The target was a bacterial 4Fe-4S ferredoxin iron-sulfur binding domain protein: MEEKVLVVKKGLCKGCEICVEFCPKDILDMKDGKVNVKNISACIQCNMCGKLCPDYAIGIRRNG

The starting antibody Fv, numbered sequentially along each chain, was: VH: QVQLVQSGAEVKKPGASVKVSCKAFGYTDTSPFLHWVRQAPGQGLEWVGWIMLKSGNTRYAQKFQGRVTMTRDTSISTAYMELSRLRSDDTAVYYCARRTRDRRIRGFVYWGQGTMVTVSS VL: DIQMTQSPSSVSASVGDRVTIACQASQSVDDNLNWYQQRPGKAPQLLIYKASSLQSGVPSRFSGSGSGTDFTLTINSLQPEDFATYYCQQSSAFVSTFGGGTKLEIK

This is the structural model for those sequences.
């Protein structure tokens, strides 16, 4: 019942592409050298991107 | 077309190390990640890990953590996999493999020819 | 790690036959399931990605189906070149895993 959202802090992103490569729903790409969310509605909130990002630039957070 | 060409066969004694290379030829319209997969004689495929070629970032299967090191030299389009403290059950063909840039295709489209590593006393 | 189980381990069939090969994941991989063909002495070749999508250059007699945990590779009207070993692979996690393989032999 807790709301969770995908959060991107582009200022922390260093463009390593790890999250893009391994997103199981292919909802991420690169824009201007930073991670970009291209299809948020397909996100399954698995937090793969958050677990893999060495810079804490992307991940699933509790809303509220 | 991308072609991956690997170094030649190796024979090693238990306890030694081996370093296998994988050189890319052709256009680099491929994923920036390079994977290593091995296959023991008569056995199935086993994923070893990946390296992100630009950054050098790596991830290894838990089984190999602490024994495998993946590196690259971007100036010669070559990636390396080094496996230390070899034992007889490391005898296998070691492949490098890559995805295309098309993120829909999550399977490995490009494979090296394989490098046989034999570990025997 | 996600375990991938293939069945059968081997199957004998004749040219012209229809063959199905099963792959089962220990947890859901959604549609992130790939199939490979490997001929003796050669590297694997990608046949199917995303459970059911045919890789470029792969004949239409190959098809894949399934989602979640249960997947099938079907070969319609076997040809002599199809006698090989087939592997499934999950690409849902960053740690990729392969099935144990199914050897397709001529009867």
């Amino acid at each position: 019942m807790e709301e969770k959202v995908l959060v991107v802090k582009k200022g922390l992103c260093k463009g390593c592409e790890i999250c893009v490569e391994f997103c199981p729903k292919d909802i991420l790409d690169m824009k201007d050298g930073k991670v970009n969310v291209k299809n948020i509605s397909a996100c399954i909130q698995c937090n793969m991107c958050g677990k893999l990002c060495p810079d804490y630039a992307i991940g699933i957070r509790r809303n509220g | 077309q991308v072609q991956l060409v690997q170094s030649g066969a190796e024979v090693k004694k238990p306890g030694a190390s081996v370093k296998v290379s994988c050189k890319a030829f052709g256009y680099t319209d491929t994923s920036p990640f390079l994977h290593w997969v091995r296959q023991a004689p008569g056995q199935g495929l086993e994923w070893v890990g990946w390296i992100m070629l630009k950054s050098g970032n790596t991830r290894y299967a838990q089984k190999f953590q602490g024994r495998v090191t993946m590196t690259r030299d971007t100036s010669i389009s070559t990636a390396y996999m080094e496996l230390s403290r070899l034992r007889s059950d490391d005898t296998a063909v070691y492949y490098c493999a890559r995805r295309t840039r098309d993120r829909r295709i999550r399977g490995f489209v490009y494979w090296g020819q394989g490098t046989m590593v034999t570990v025997s006393s | 790690d996600i375990q991938m189980t293939q069945s059968p381990s081997s199957v004998s069939a004749s040219v012209g036959d229809r063959v199905t090969i099963a792959c089962q994941a220990s947890q859901s991989v959604d549609d992130n399931l790939n199939w490979y063909q490997q001929r003796p002495g050669k590297a694997p070749q990608l046949l199917i990605y995303k459970a059911s999508s045919l890789q470029s250059g792969v004949p239409s007699r190959f098809s894949g189906s399934g989602s979640g945990t249960d997947f099938t590779l079907t070969i319609n009207s076997l040809q002599p070149e199809d006698f090989a070993t087939y592997y499934c692979q999950q690409s849902s996690a960053f740690v990729s895993t392969f099935g144990g393989g199914t050897k397709l032999e001529i009867k």

All structures and binding effects described here were computed rather than measured and, however plausible, remain predictions.

The predicted effect of light-chain Phe94Met on binding was neutral, judged against the starting design, which served as the template. In CDR-L3, the phenylalanine had rested against target Phe22, Met48 and Leu52. Methionine kept Phe22 and Leu52 but lost Met48, while heavy-chain Pro32 gained contact with target Glu17. An aromatic ring seemed dispensable here, and the template stayed unchanged.

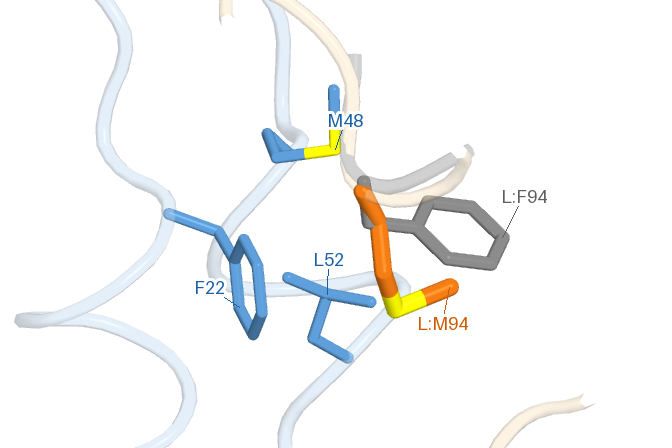
Light-chain Phe94Met, with the old side chain in gray, the new one in orange, and target Phe22, Met48 and Leu52 in blue. Throughout, dashed lines are the polar contacts of just the one model drawn; the discussion ignores those that don't recur across predictions.

The computed affinity of the heavy-chain Phe33His/Arg103Phe design came out behind that of the template. Phe33, in CDR-H1, had lain against target Glu17, Ile18, Glu21 and Phe22. Arg103, in CDR-H3, had formed a salt bridge with target Glu17 and leaned on Val20. Phenylalanine could not supply that charge, but the design could not be placed reliably on the target, and the loss could not be assigned to either substitution.

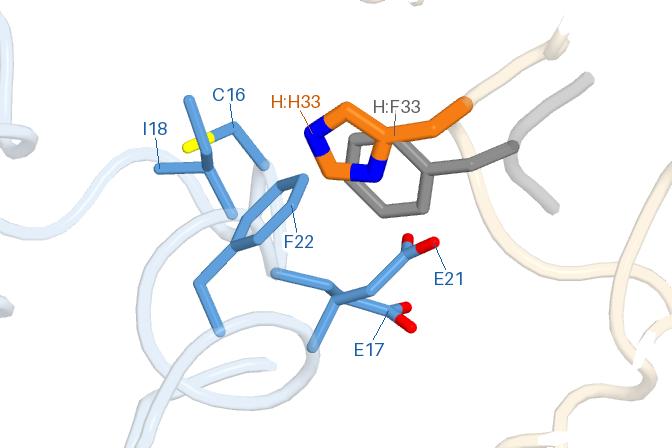
Heavy-chain Phe33His beside target Cys16, Glu17, Ile18, Glu21 and Phe22.

The heavy-chain Arg59Phe design was predicted to associate with the target about as readily as the template. This CDR-H2 arginine had only grazed target Leu52, and phenylalanine found no lasting partner, although heavy-chain Pro32 again met target Glu17. The position appeared too peripheral for a hydrophobic ring to exploit the nearby leucine, and arginine was retained.

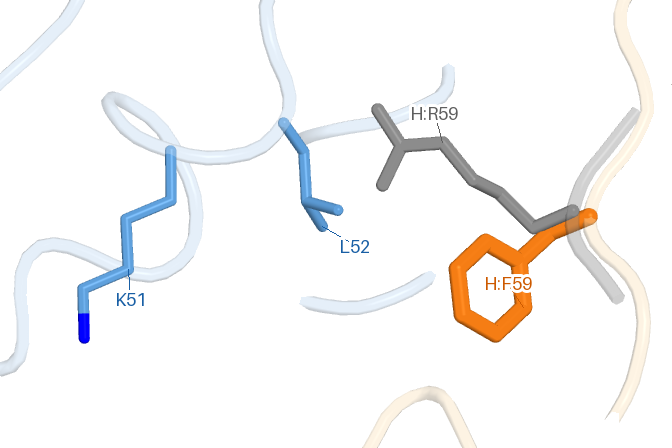
Heavy-chain Arg59Phe near target Lys51 and Leu52.

Checked in silico, heavy-chain Arg104Lys made little difference and was not carried forward. Arginine and lysine alike only brushed target Asp26 from CDR-H3. The exchange preserved both the positive charge and the marginal contact, which probably explained its neutrality.

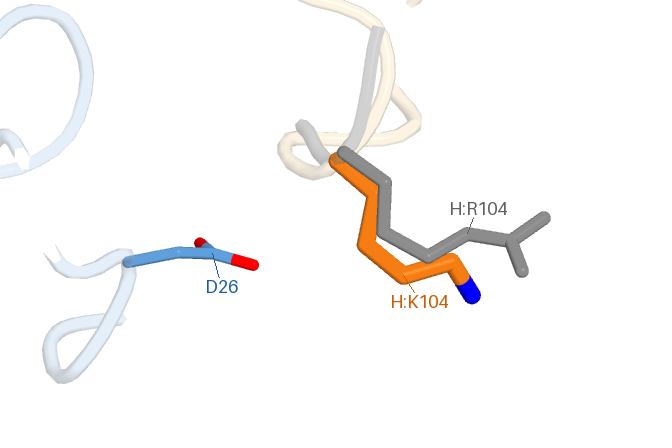
Heavy-chain Arg104Lys and target Asp26.

With light-chain Asp30Val, the modelled complex seemed about as tightly bound as with the template. The CDR-L1 aspartate had made glancing contact with target Lys25 and Ile44, and valine skimmed only Lys25. The acid apparently contributed little despite the neighbouring lysine, and valine found no hydrophobic surface to cover. The template was kept.

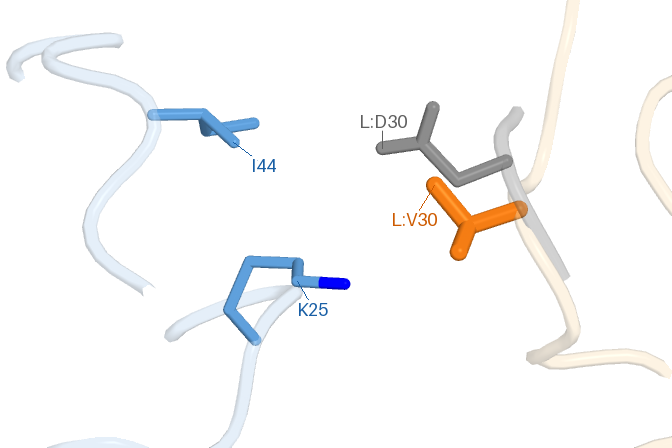
Light-chain Asp30Val near target Lys25 and Ile44.

The heavy-chain Phe33Lys/Arg59Tyr design looked, in prediction, like a far worse binder than the template. No dependable binding geometry emerged, so the new contacts were unknown. Position 59 had scarcely reached target Leu52 and had already tolerated an aromatic ring, which cast suspicion on Lys33. A long, charged side chain may have fitted poorly beside target Ile18 and Phe22, even with glutamates nearby, but it was never tested alone.

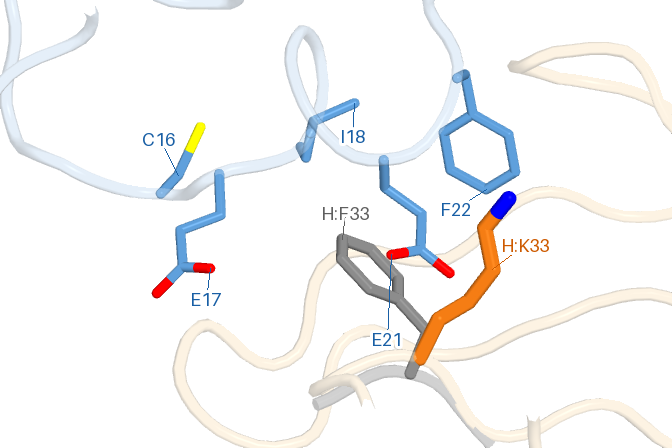
Heavy-chain Phe33Lys, laid onto the template's pose, with target Glu17, Ile18, Glu21 and Phe22.

The effect of heavy-chain Phe33His alone, judged against the template, was a reduction in predicted binding. Histidine was thus unfavourable even with heavy-chain Arg103 intact. It retained much of phenylalanine's bulk while offering a more polar ring to target Ile18 and Phe22, perhaps without making a useful hydrogen bond in return. The modelled placement was too uncertain to confirm this.

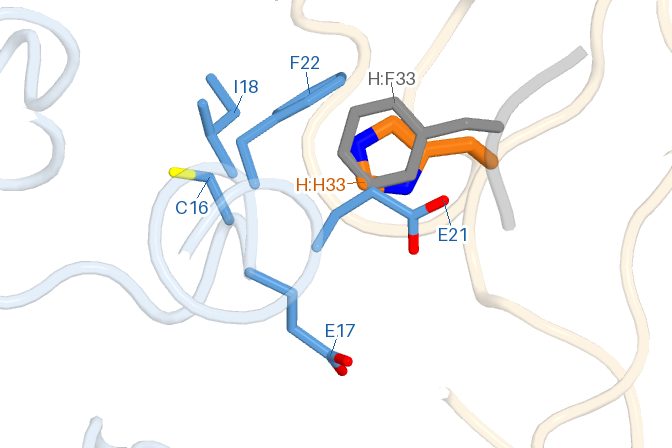
Heavy-chain Phe33His among target Cys16, Glu17, Ile18, Glu21 and Phe22.

Set against the template, the heavy-chain Met52Ile/Arg101His design came out behind in expected affinity. Met52, in CDR-H2, had just reached target Cys16, whereas Arg101, in CDR-H3, had formed a salt bridge with target Glu17. A shorter, mostly neutral histidine would be a poor partner for that glutamate, and branched isoleucine might have packed differently from flexible methionine. Without a trustworthy structure or separate substitutions, either explanation remained open.

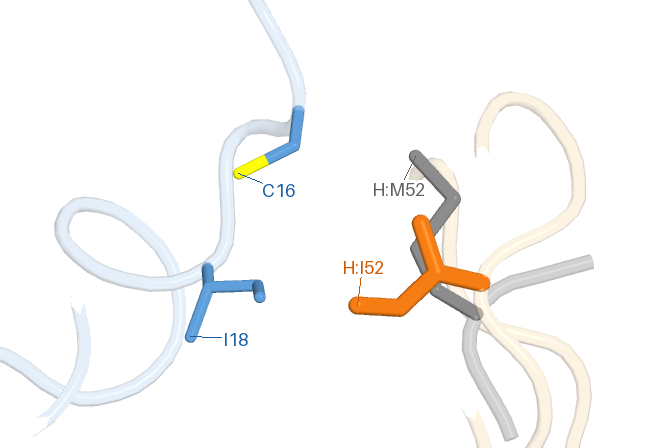
Heavy-chain Met52Ile near target Cys16 and Ile18.

The heavy-chain Arg104Trp/Arg106Leu design was predicted to associate far less readily than the template. Arg104 had been at the fringe, near target Asp26, while Arg106 had donated a hydrogen bond to the backbone of target Cys23. Leucine's side chain could not make that bond, and both substitutions stripped positive charge from CDR-H3 near acidic target residues. The design found no convincing orientation, leaving the cause unresolved.

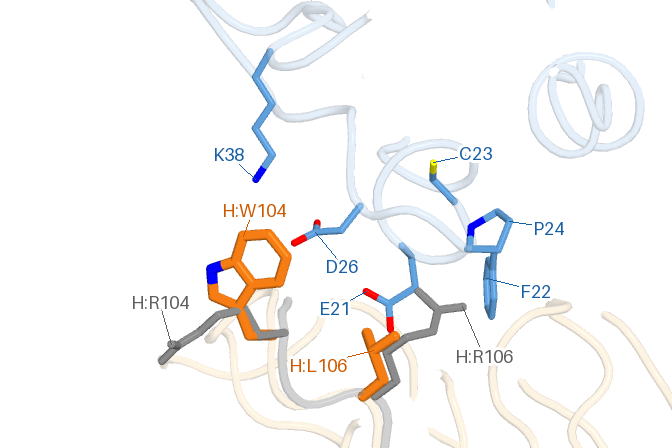
Heavy-chain Arg104Trp/Arg106Leu, laid onto the template's pose, with target Phe22, Cys23, Pro24 and Asp26.

Checked in silico, heavy-chain Phe33Ser looked like an upgrade, and it became the template. The ring's broad contact with target Glu17, Ile18, Glu21 and Phe22 gave way to a small side chain that sat against Glu21 and hydrogen-bonded to it. Heavy-chain Pro32 now met target Glu17 and Glu21, and heavy-chain Met52 reached target Ile18. Serine probably suited the site because it offered the glutamate a hydroxyl while letting its neighbours settle closer. Histidine and lysine, though also hydrogen-bond donors, may have been too large to do so.

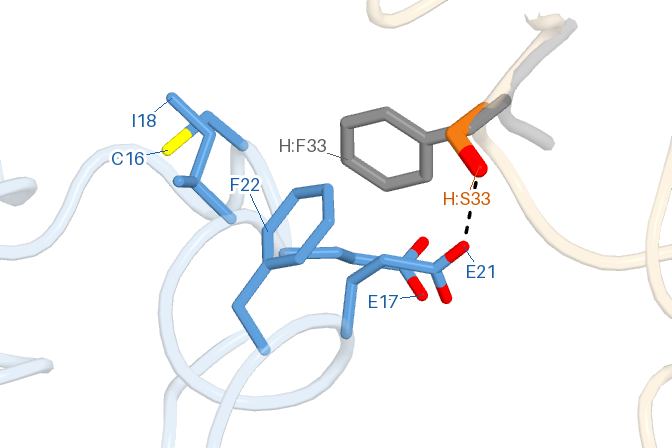
Heavy-chain Phe33Ser beside target Cys16, Glu17, Ile18, Glu21 and Phe22.

With heavy-chain Ser33Gly, the modelled complex seemed more loosely bound than with the new template. Glycine lost the hydrogen bond to target Glu21 and hardly reached that residue. Heavy-chain Ser31 switched its hydrogen bond from Glu21 to target Glu17, and heavy-chain Pro32 lost its packing against both. Glu21 gained a hydrogen bond from heavy-chain His35 and contact with heavy-chain Trp50, but these apparently did not compensate. Small size alone therefore seemed insufficient, and serine was retained.

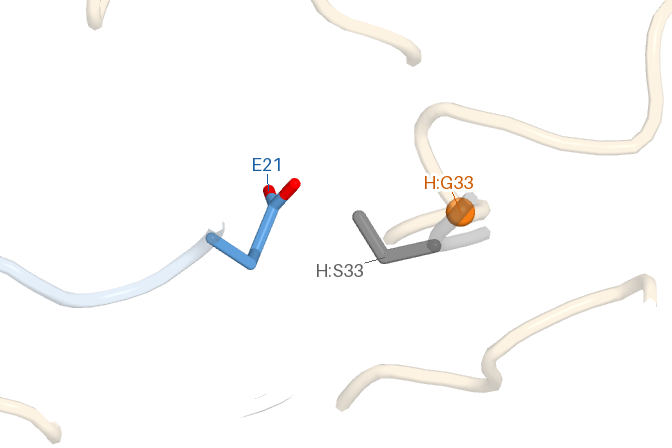
Heavy-chain Ser33Gly and target Glu21.

The heavy-chain Arg106Trp/light-chain Phe94Asp design looked, in prediction, like a better binder than the template, and both substitutions were carried forward. Tryptophan exchanged arginine's hydrogen bond to the target Cys23 backbone for packing across Phe22, Cys23 and Pro24. Aspartate stayed against target Phe22 and Leu52 but lost Met48, which light-chain Ala93 picked up. Heavy-chain Arg103 added a salt bridge to target Glu21, light-chain Lys50 hydrogen-bonded to the backbone of target Pro24, and heavy-chain His35 lost contact with target Phe22.

The broad indole plausibly covered this largely nonpolar stretch better than arginine, or than the leucine tried earlier. Neither substitution was tested alone, however, so the gain belonged to the pair.

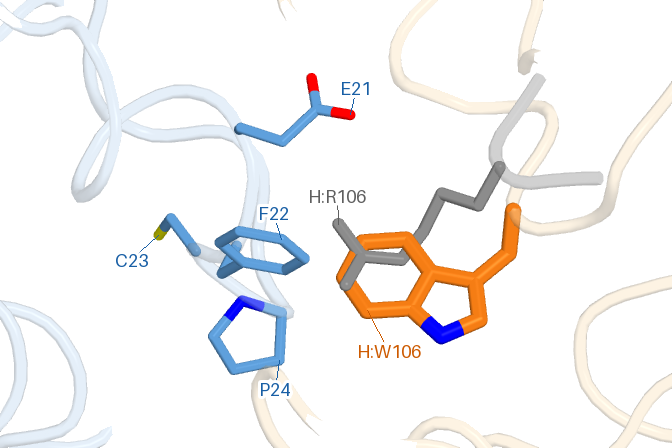
Heavy-chain Arg106Trp beside target Glu21, Phe22, Cys23 and Pro24.

The predicted effect of light-chain Ser92Tyr, judged against the updated template, was a reduction in binding. The CDR-L3 serine had only grazed target Met48, whereas tyrosine lay against target Pro24. Light-chain Asp30 gained a salt bridge to target Lys25, and light-chain Asn32 packed against Pro24 and hydrogen-bonded to its backbone. Meanwhile, heavy-chain Ser55 lost target Cys16 and light-chain Ala93 lost Met48. The larger ring may have shifted the Fv unfavourably, but the contacts did not clearly explain the result. Serine stayed.

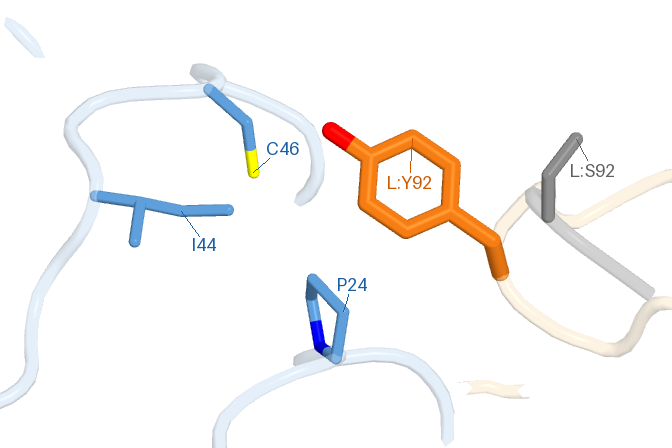
Light-chain Ser92Tyr near target Pro24, Ile44 and Cys46.

The computed affinity of the light-chain Ala93Gly design came out ahead, and it replaced the template. Alanine had pressed against target Met48 from CDR-L3, while glycine only brushed Met48 and Phe22. Heavy-chain Arg103 also lost its salt bridge to target Glu21. These losses did not account for an improvement, although glycine's backbone freedom might have eased strain in the loop.

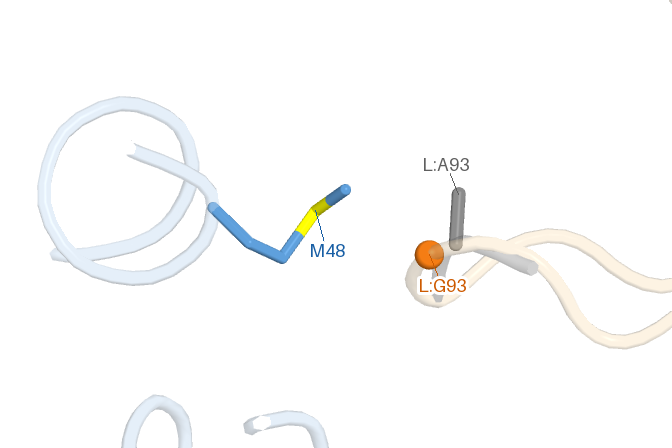
Light-chain Ala93Gly and target Met48.

The heavy-chain Arg103Gly design was predicted to associate far less readily than the template and was set aside. Arginine had paired with target Glu17 and rested against Val20. In its absence the Fv adopted a different pose, with glycine only skimming target Phe22, Pro24 and Met48. This suggested that the arginine's charged tip and long aliphatic stem helped to fix the orientation of the whole binder.

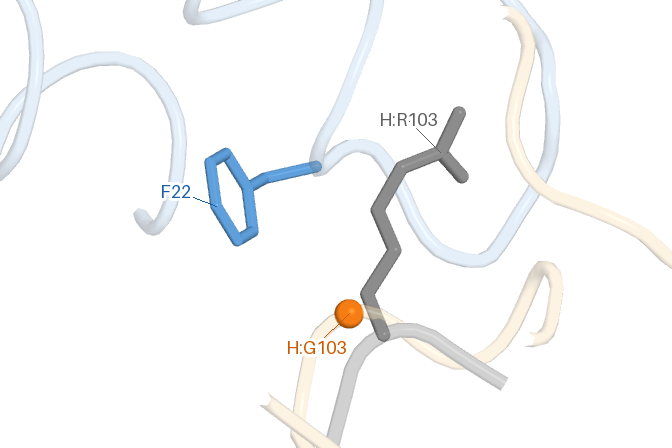
Heavy-chain Arg103Gly near target Phe22, with the template laid onto the new pose.

The best design overall combined heavy-chain Phe33Ser/Arg106Trp with light-chain Ala93Gly/Phe94Asp. It was predicted to bind far better than the starting design, and its interface was modelled with confidence.

Its sequence was: VH: QVQLVQSGAEVKKPGASVKVSCKAFGYTDTSPSLHWVRQAPGQGLEWVGWIMLKSGNTRYAQKFQGRVTMTRDTSISTAYMELSRLRSDDTAVYYCARRTRDRRIWGFVYWGQGTMVTVSS VL: DIQMTQSPSSVSASVGDRVTIACQASQSVDDNLNWYQQRPGKAPQLLIYKASSLQSGVPSRFSGSGSGTDFTLTINSLQPEDFATYYCQQSSGDVSTFGGGTKLEIK

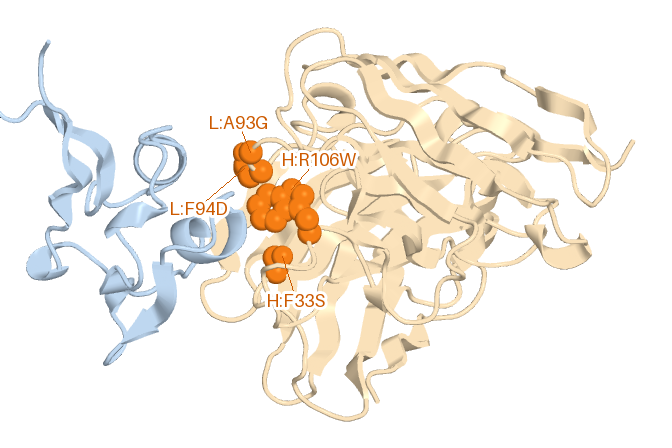
The whole final complex, with the target in pale blue, the binder in pale orange and the side chains that differ from the start as orange spheres.

Taken together, the predictions favoured a binder that supplied polar partners to target Glu17 and Glu21 and covered the nonpolar surface beside them. The helical Glu21 received hydrogen bonds from heavy-chain Ser31 and Ser33, and both a salt bridge and a backbone hydrogen bond from heavy-chain Arg99. Heavy-chain Arg103 paired with Glu17, and heavy-chain Pro32 rested against both glutamates. Heavy-chain Trp50, Met52 and Asn57 gathered around target Ile18, with heavy-chain Ser55 against target Cys16. Heavy-chain Trp106 spanned target Phe22 to Pro24, light-chain Lys50 held the Pro24 backbone, and light-chain Asp94 met target Phe22 and Leu52.

The preferred side chains were a small hydrogen-bond donor at heavy-chain 33 and a long cation at heavy-chain 103, with glycine at light-chain 93. A broad aromatic ring at heavy-chain 106 was favoured in combination with aspartate at light-chain 94, a position that did not require a ring of its own. Single substitutions at the fringe, at heavy-chain 59 and 104 and light-chain 30, changed little. The predictions argued against histidine or glycine at heavy-chain 33, and probably lysine, as well as tyrosine at light-chain 92 and removal of the heavy-chain Arg103 side chain. They also disfavoured the heavy-chain pairs Met52Ile/Arg101His and, more strongly, Arg104Trp/Arg106Leu.